The target is a bacterial polymerase nucleotidyl transferase domain-containing protein.

Target sequence: MTLTIVNDTLKTILARLKRELKNHYGDRLKQLIMFGSQARGDAHPDSDIDVLVVLKGEVNASEEIEKTGFIIASLSLEKDSVISCIFMDEYRFIHRSGPLLRNIRKEGIIL

Starting nanobody binder, numbered sequentially along the chain: ELQLVESGGGLVQAGGSLTVSCAASGFSVRLAGLHWSRQAPGKERELVATIDYYGDTNYADTVKGRFTISRDNAKNTLYLQMNSLKPEDTAMYYCARIPPYNAGPDDWGQGTQVTVSG

Co-folded model of the target and the binder:
């Protein structure tokens, strides 16, 4: 069966996350990047799913978390793991330095 | 740390087939977006084929139907199967990871030369 779904619940949940965030943000959504242990391939079954959400324009992280919270919570329940989103404007993602962003640029996986 | 090493190039007659390989170390090909690109003498580098995190592939129109990108997770290796080769496919072939943002020229390896005669 060439259409056998690879039982990779993570890929399925992340495809749904991407679709829901694209619906919410439209063209404002610049990039969705998985990072952390899931991206490195060394995650445990109950590891968090770390996602960077890069948005066009000014970003207030607390507001974006509040606006998308029910999307994130719904998908976290399906995976039985916490999906943790960090929201950042495109300018900061491109120009900001530091260990976190260096690791995301090096090891991150475009969703 | 992160390395991609191309191999398998060579001289082949027009109409022939060749598979080039890209061995990865320091990351898993299962998790990454990956691509093959090529550069002929005097030409700009051209994207040939991509494979994303979800396994979806895309091809340049010039190779569509003749080339197949794939990966072998057990061997941590990316492949480009090239069939029905033409002299116009002569180029240095490079593989690379698709990073979230521009990786710059230093992310490209030495490549593997494919030469199609006839």
């Amino acid at each position: 069966m060439t259409l056998t779904i690879v039982n990779d619940t993570l890929k399925t949940i992340l495809a749904r996350l991407k679709r829901e965030l694209k619906n919410h943000y439209g063209d404002r959504l610049k990039q969705l990047i998985m990072f952390g242990s899931q991206a490195r391939g060394d995650a445990h079954p109950d590891s968090d799913i770390d996602v960077l959400v890069v948005l066009k324009g000014e970003v207030n992280a607390s507001e974006e978390i509040e606006k998308t919270g029910f999307i994130i919570a719904s998908l976290s329940l399906e995976k039985d793991s916490v999906i943790s989103c960090i929201f950042m404007d495109e300018y900061r993602f491109i120009h900001r330095s530091g260990p976190l962003l260096r690791n995301i640029r090096k090891e991150g996986i475009i969703l | 740390e992160l390395q991609l090493v191309e191999s398998g190039g060579g001289l082949v007659q027009a109409g022939g087939s060749l598979t080039v390989s890209c061995a990865a170390s320091g990351f898993s090909v299962r998790l990454a977006g990956l691509h093959w690109s090529r550069q002929a003498p005097g030409k700009e580098r051209e994207l040939v084929a991509t494979i994303d995190y979800y396994g979806d592939t895309n091809y340049a129109d010039t190779v569509k139907g003749r080339f197949t990108i794939s990966r072998d997770n057990a061997k941590n290796t990316l492949y480009l199967q090239m069939n029905s080769l033409k002299p116009e496919d002569t180029a240095m072939y490079y593989c690379a990871r698709i990073p979230p943002y521009n990786a710059g020229p230093d992310d490209w390896g030495q490549g593997t030369q494919v030469t199609v005669s006839g």

All structures and binding outcomes here are computed predictions, not measurements.

## Trial 1: L31W

Is L31W good or bad for binding?

Prediction: Bad. In the starting design, binder L31 in the CDR1 loop rests against target I109. With tryptophan, the binder has no reliable placement, perhaps because the large ring does not fit where leucine does.

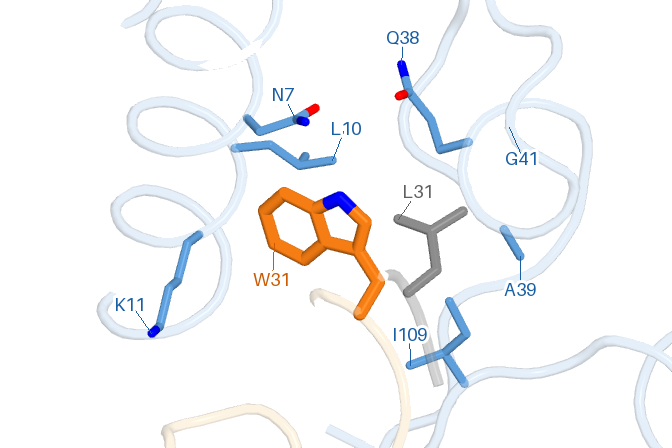
L31W with target K11, Q38 and I109, showing the old side chain in gray, the new one in orange and target residues in blue. In every panel, a dashed line is a polar contact in that particular model; the text goes by what most predictions agree on, which may be fewer bonds.

## Trial 2: Y53I and Y54F

Do Y53I and Y54F together tend to improve or spoil binding?

Prediction: They tend to spoil it. In CDR2, binder Y53 makes a backbone hydrogen bond to target K11 and lies against K11, L14, M34, I109 and L111. Its neighbour Y54 meets target A15 and L111. The variant's position is uncertain. Tyrosines may cover this largely hydrophobic patch better, but neither swap can be blamed alone.

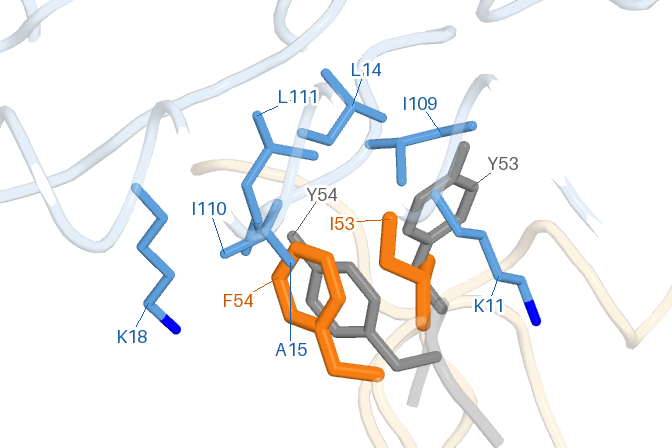
Y53I and Y54F with target K11, L14, A15 and L111.

## Trial 3: A32V and Y53M

Is the version with A32V and Y53M a better binder than the running best?

Prediction: No, it is a poorer one. Binder A32 in CDR1 only grazes target I109, and the variant finds no convincing pose. Valine may crowd the loop, or flexible methionine may poorly replace the broad ring of Y53.

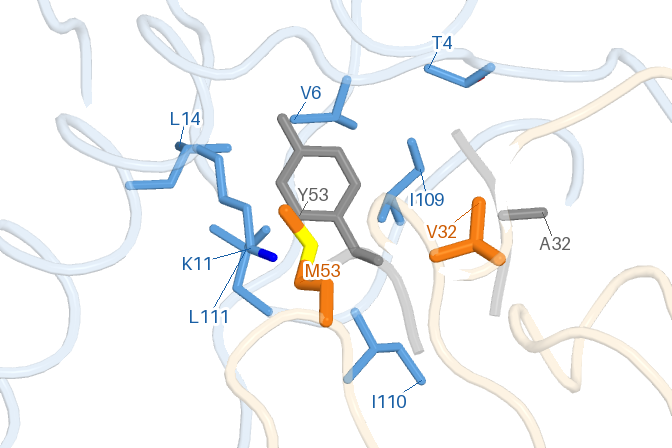
A32V and Y53M with target K11, L14, I109 and L111.

## Trial 4: P100E and Y101W

What do P100E and Y101W do to affinity?

Prediction: They reduce it. In CDR3, binder P100 nestles against target I33, F93, R105 and G108, while binder Y101 meets target Q31, F93 and I94. The new contacts are unresolved. Putting a charge into proline's largely nonpolar seat could be costly, though tryptophan may also contribute.

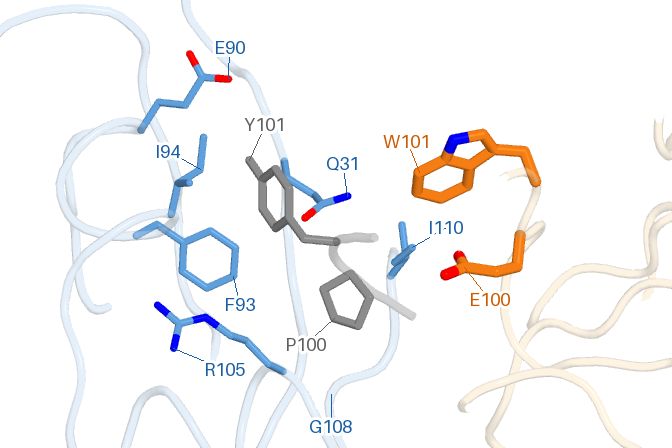
P100E and Y101W laid onto the earlier pose, with target Q31, F93, I94 and R105.

## Trial 5: R97Y

Would R97Y make the binder better?

Prediction: Probably not; it looks worse. Binder R97 in CDR3 hydrogen-bonds to the backbone of target K106 and G108. The variant cannot be placed with confidence. Tyrosine plausibly lacks the flexible reach and multiple donors that suit arginine to backbone carbonyls.

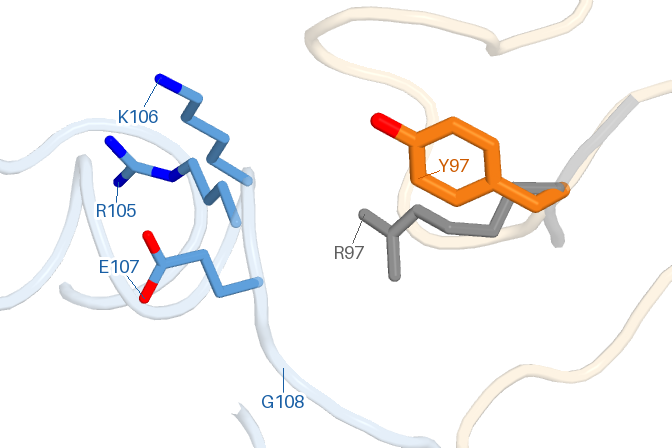
R97Y laid onto the earlier pose, with target K106 and G108.

## Trial 6: Y54Q

Is Y54Q affinity-enhancing, affinity-reducing or neutral?

Prediction: Affinity-reducing. The swap removes the binder ring that covers target A15 and L111, and no dependable pose emerges. Polar glutamine is probably a poorer partner for those nonpolar side chains.

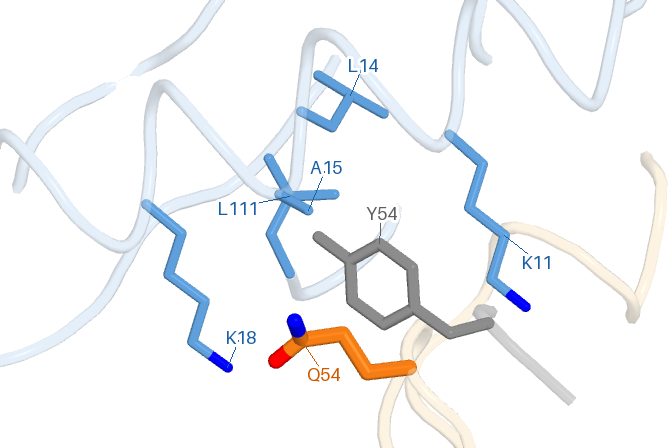
Y54Q with target A15, K18 and L111.

## Trial 7: Y54G and Y101F

Good or bad for binding: Y54G with Y101F?

Prediction: Bad. Glycine strips away the side chain facing target A15 and L111, while phenylalanine removes the hydroxyl from the ring beside target Q31, F93 and I94. How this variant sits is unclear. Y54G is the more drastic change, but the effects cannot be separated.

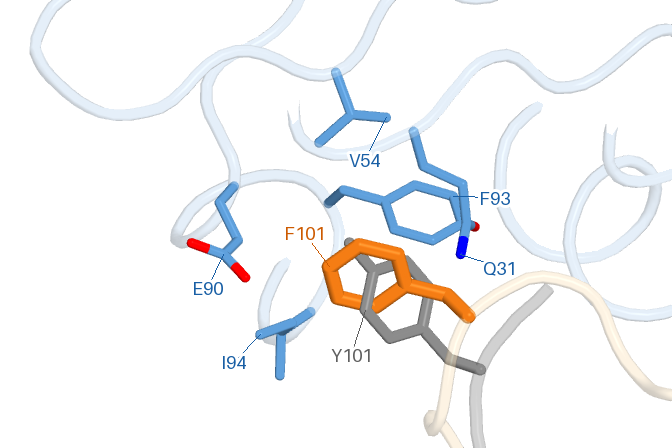
Y101F with target Q31, F93 and I94.

## Trial 8: L31D

Does L31D tend to improve or spoil binding?

Prediction: It tends to spoil it. A short, charged side chain replaces the leucine touching target I109, leaving the binder's placement in doubt. Since tryptophan also fares worse, a moderately sized hydrophobic residue seems to suit this position.

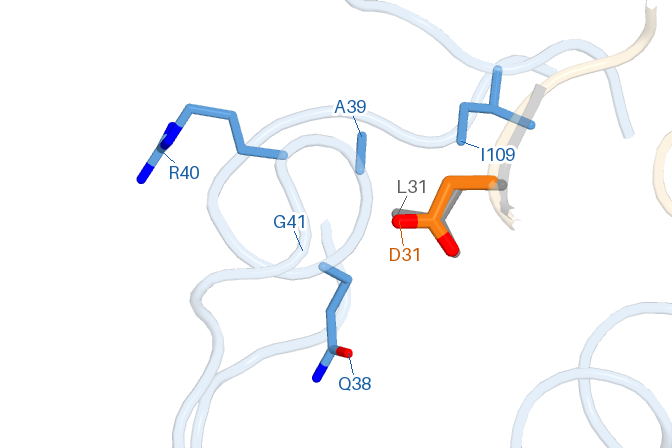
L31D laid onto the earlier pose, with target Q38, R40 and I109.

## Trial 9: Y101R

Is the Y101R version a better binder than the running best?

Prediction: No, it is poorer. Binder Y101 leans on target Q31, F93 and I94, whereas arginine yields no trustworthy arrangement. A long, charged side chain may be awkward beside the hydrophobic F93 and I94.

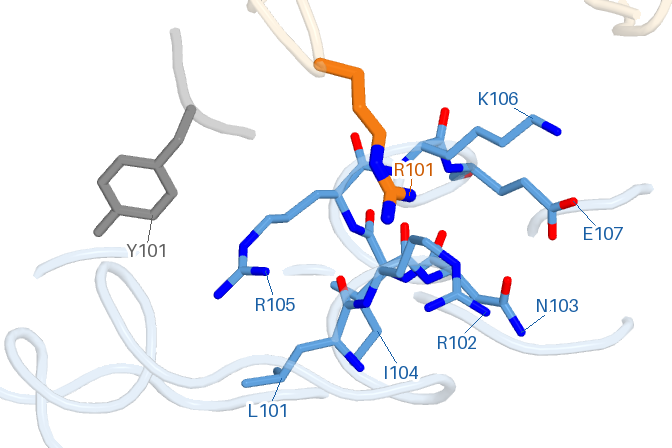
Y101R laid onto the earlier pose, with target R102, R105 and K106.

## Trial 10: Y101N

What does Y101N do to affinity?

Prediction: It reduces it. The binder gives up the same ring contacts, and no clear pose takes their place. Asparagine may introduce a polar group without offering anything in compensation. The starting design remains the running best.

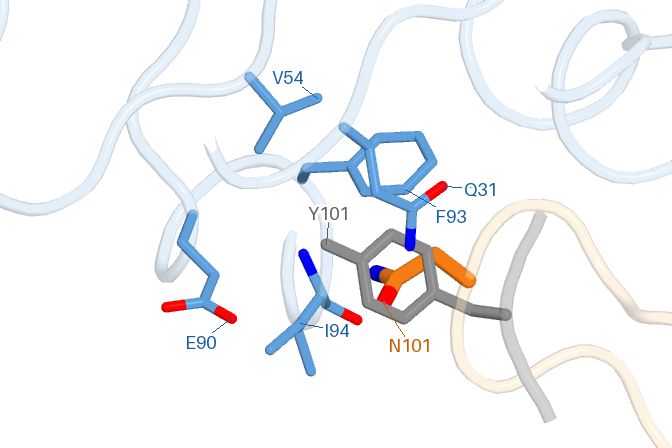
Y101N with target Q31, F93 and I94.

## Trial 11: P99V

Would P99V make the binder better?

Prediction: Probably, yes. Binder P99 in CDR3 only brushes target R105 and I110. Valine keeps those light touches and adds another with target K106, which hardly explains the gain. Releasing proline's backbone constraint might help the loop settle. P99V is carried forward.

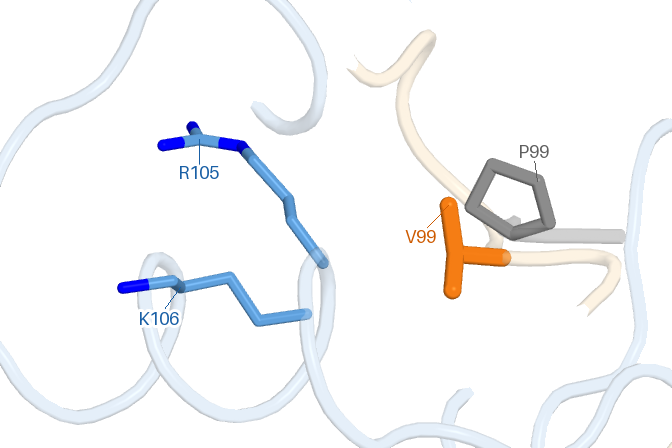
P99V with target R105 and K106.

## Trial 12: G33N

Is G33N affinity-enhancing, affinity-reducing or neutral?

Prediction: Affinity-enhancing. Binder G33 in CDR1 has no lasting contact with the target, whereas asparagine hydrogen-bonds to the backbone of target I110. That bond likely explains the gain, and it illustrates how even a hydrophobic residue offers polar partners through its backbone. G33N joins P99V in the running best.

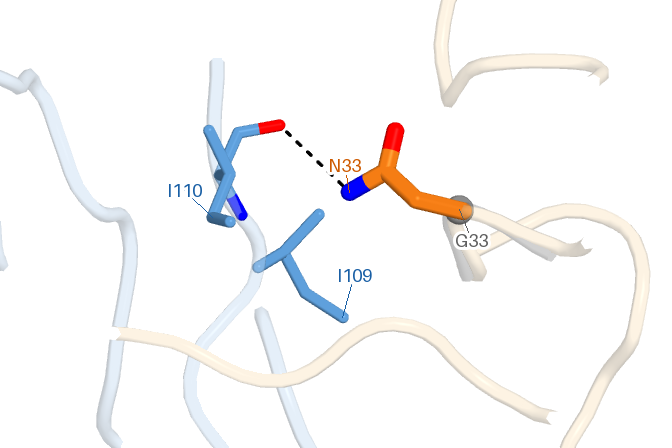
G33N with target I109 and I110.

## Trial 13: Y101A and N102G

Good or bad for binding: Y101A with N102G?

Prediction: Good, by a large margin. Before the swaps, binder Y101 rests on target F93 and I94, and its CDR3 neighbour N102 skims target R105. Afterwards, A101 makes a backbone hydrogen bond to target Q31 and G102 grazes target I94, while binder P100 loses its packing against target R105.

The smaller residues may let the backbone sit more favorably, repaying the loss of the ring in a way that arginine or asparagine alone does not. Neither swap is tested separately, so the credit belongs to the pair. Both are carried forward.

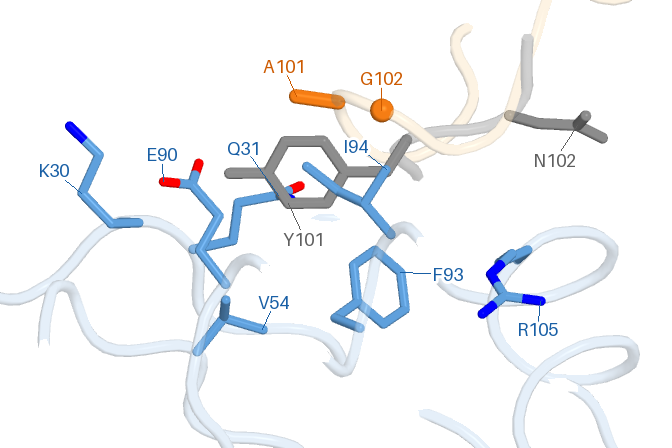
Y101A and N102G with target Q31, F93, I94 and R105.

## Trial 14: N33I and R97H

Do N33I and R97H tend to improve or spoil binding?

Prediction: They tend to spoil it severely. In the running best, binder N33 and R97 hydrogen-bond to the target backbone at I110 and K106, respectively. The variant has no well-defined placement. Isoleucine's side chain cannot hydrogen-bond and histidine is shorter than arginine, so either or both could be responsible.

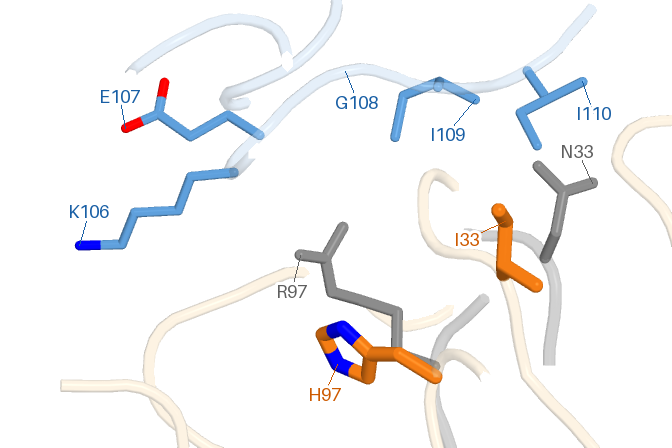
N33I and R97H laid onto the earlier pose, with target K106 and I110.

## Trial 15: R97L

Is the R97L version a better binder than the running best?

Prediction: No, it is far poorer. Leucine loses the backbone bond to target K106 and makes no persistent contact of its own. Target R105 also trades packing against binder A103 for packing against binder P100. This suggests that arginine both grips the target and helps position CDR3.

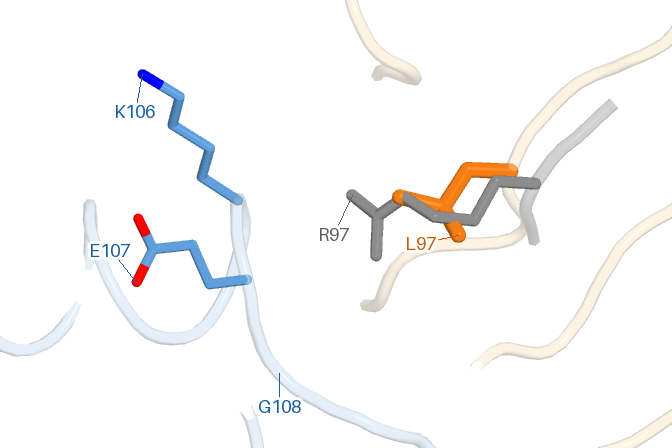
R97L with target K106, E107 and G108.

## Trial 16: Y54K

What does Y54K do to affinity?

Prediction: It reduces it sharply. Binder Y54 now lies against target K11, A15 and L111, and with lysine the pose becomes unreliable. As with glutamine and glycine, losing the ring may cost packing, and the added positive charge could also repel target K11.

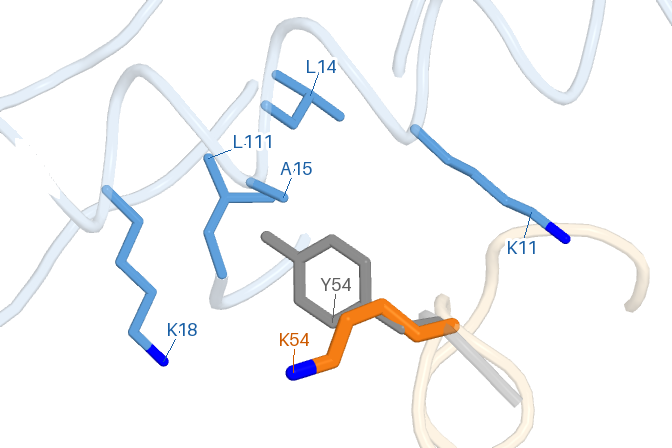
Y54K with target K11, A15, K18 and L111.

## Trial 17: N33W

Would N33W make the binder better?

Prediction: Probably not; it looks far worse. The swap removes the binder amide that bonds to the backbone of target I110, and no credible placement remains. Tryptophan is probably too bulky to reproduce that close polar contact.

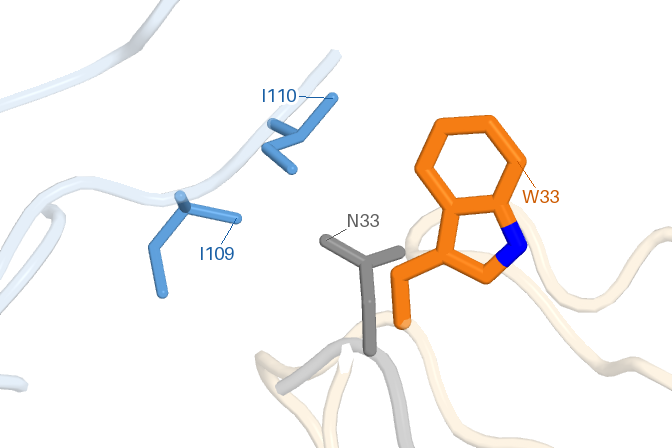
N33W with target I109 and I110.

## What this target wants

The best design of the series carries G33N, P99V, Y101A and N102G. It is predicted to bind far better than the start, with a confidently modelled interface.

Final sequence: ELQLVESGGGLVQAGGSLTVSCAASGFSVRLANLHWSRQAPGKERELVATIDYYGDTNYADTVKGRFTISRDNAKNTLYLQMNSLKPEDTAMYYCARIVPAGAGPDDWGQGTQVTVSG

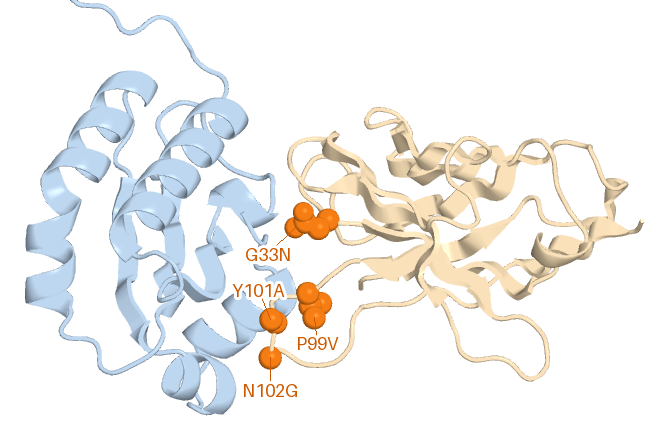
The whole final complex, with the target in pale blue, the binder in pale orange and side chains that differ from the start as orange spheres.

The predictions favor tyrosines at binder positions 53 and 54, covering the largely hydrophobic target patch of K11, L14, A15, M34, I109 and L111. They also favor keeping the compact, nonpolar binder P100 against target I33, F93, G108 and I110, although positions 53 and 100 are changed only in paired swaps.

Around that packing, they favor hydrogen bonds to the target backbone: a short amide at binder position 33 for target I110, and a long arginine at 97 for target K106. In CDR3 they prefer valine to proline at 99, along with the small pair A101 and G102, with A101 making a backbone bond to target Q31. The modelled interface also includes a backbone bond from binder R30 to target K11 and packing of binder A103 against target R105.

On the binder, the predictions disfavor tryptophan or aspartate in place of L31, bulky hydrophobic residues at 33, loss of the ring at 54, replacement of R97, and arginine or asparagine at 101. Extra positive charge near target K11 also looks unpromising, as framework residue R71 of the binder already places a like charge there.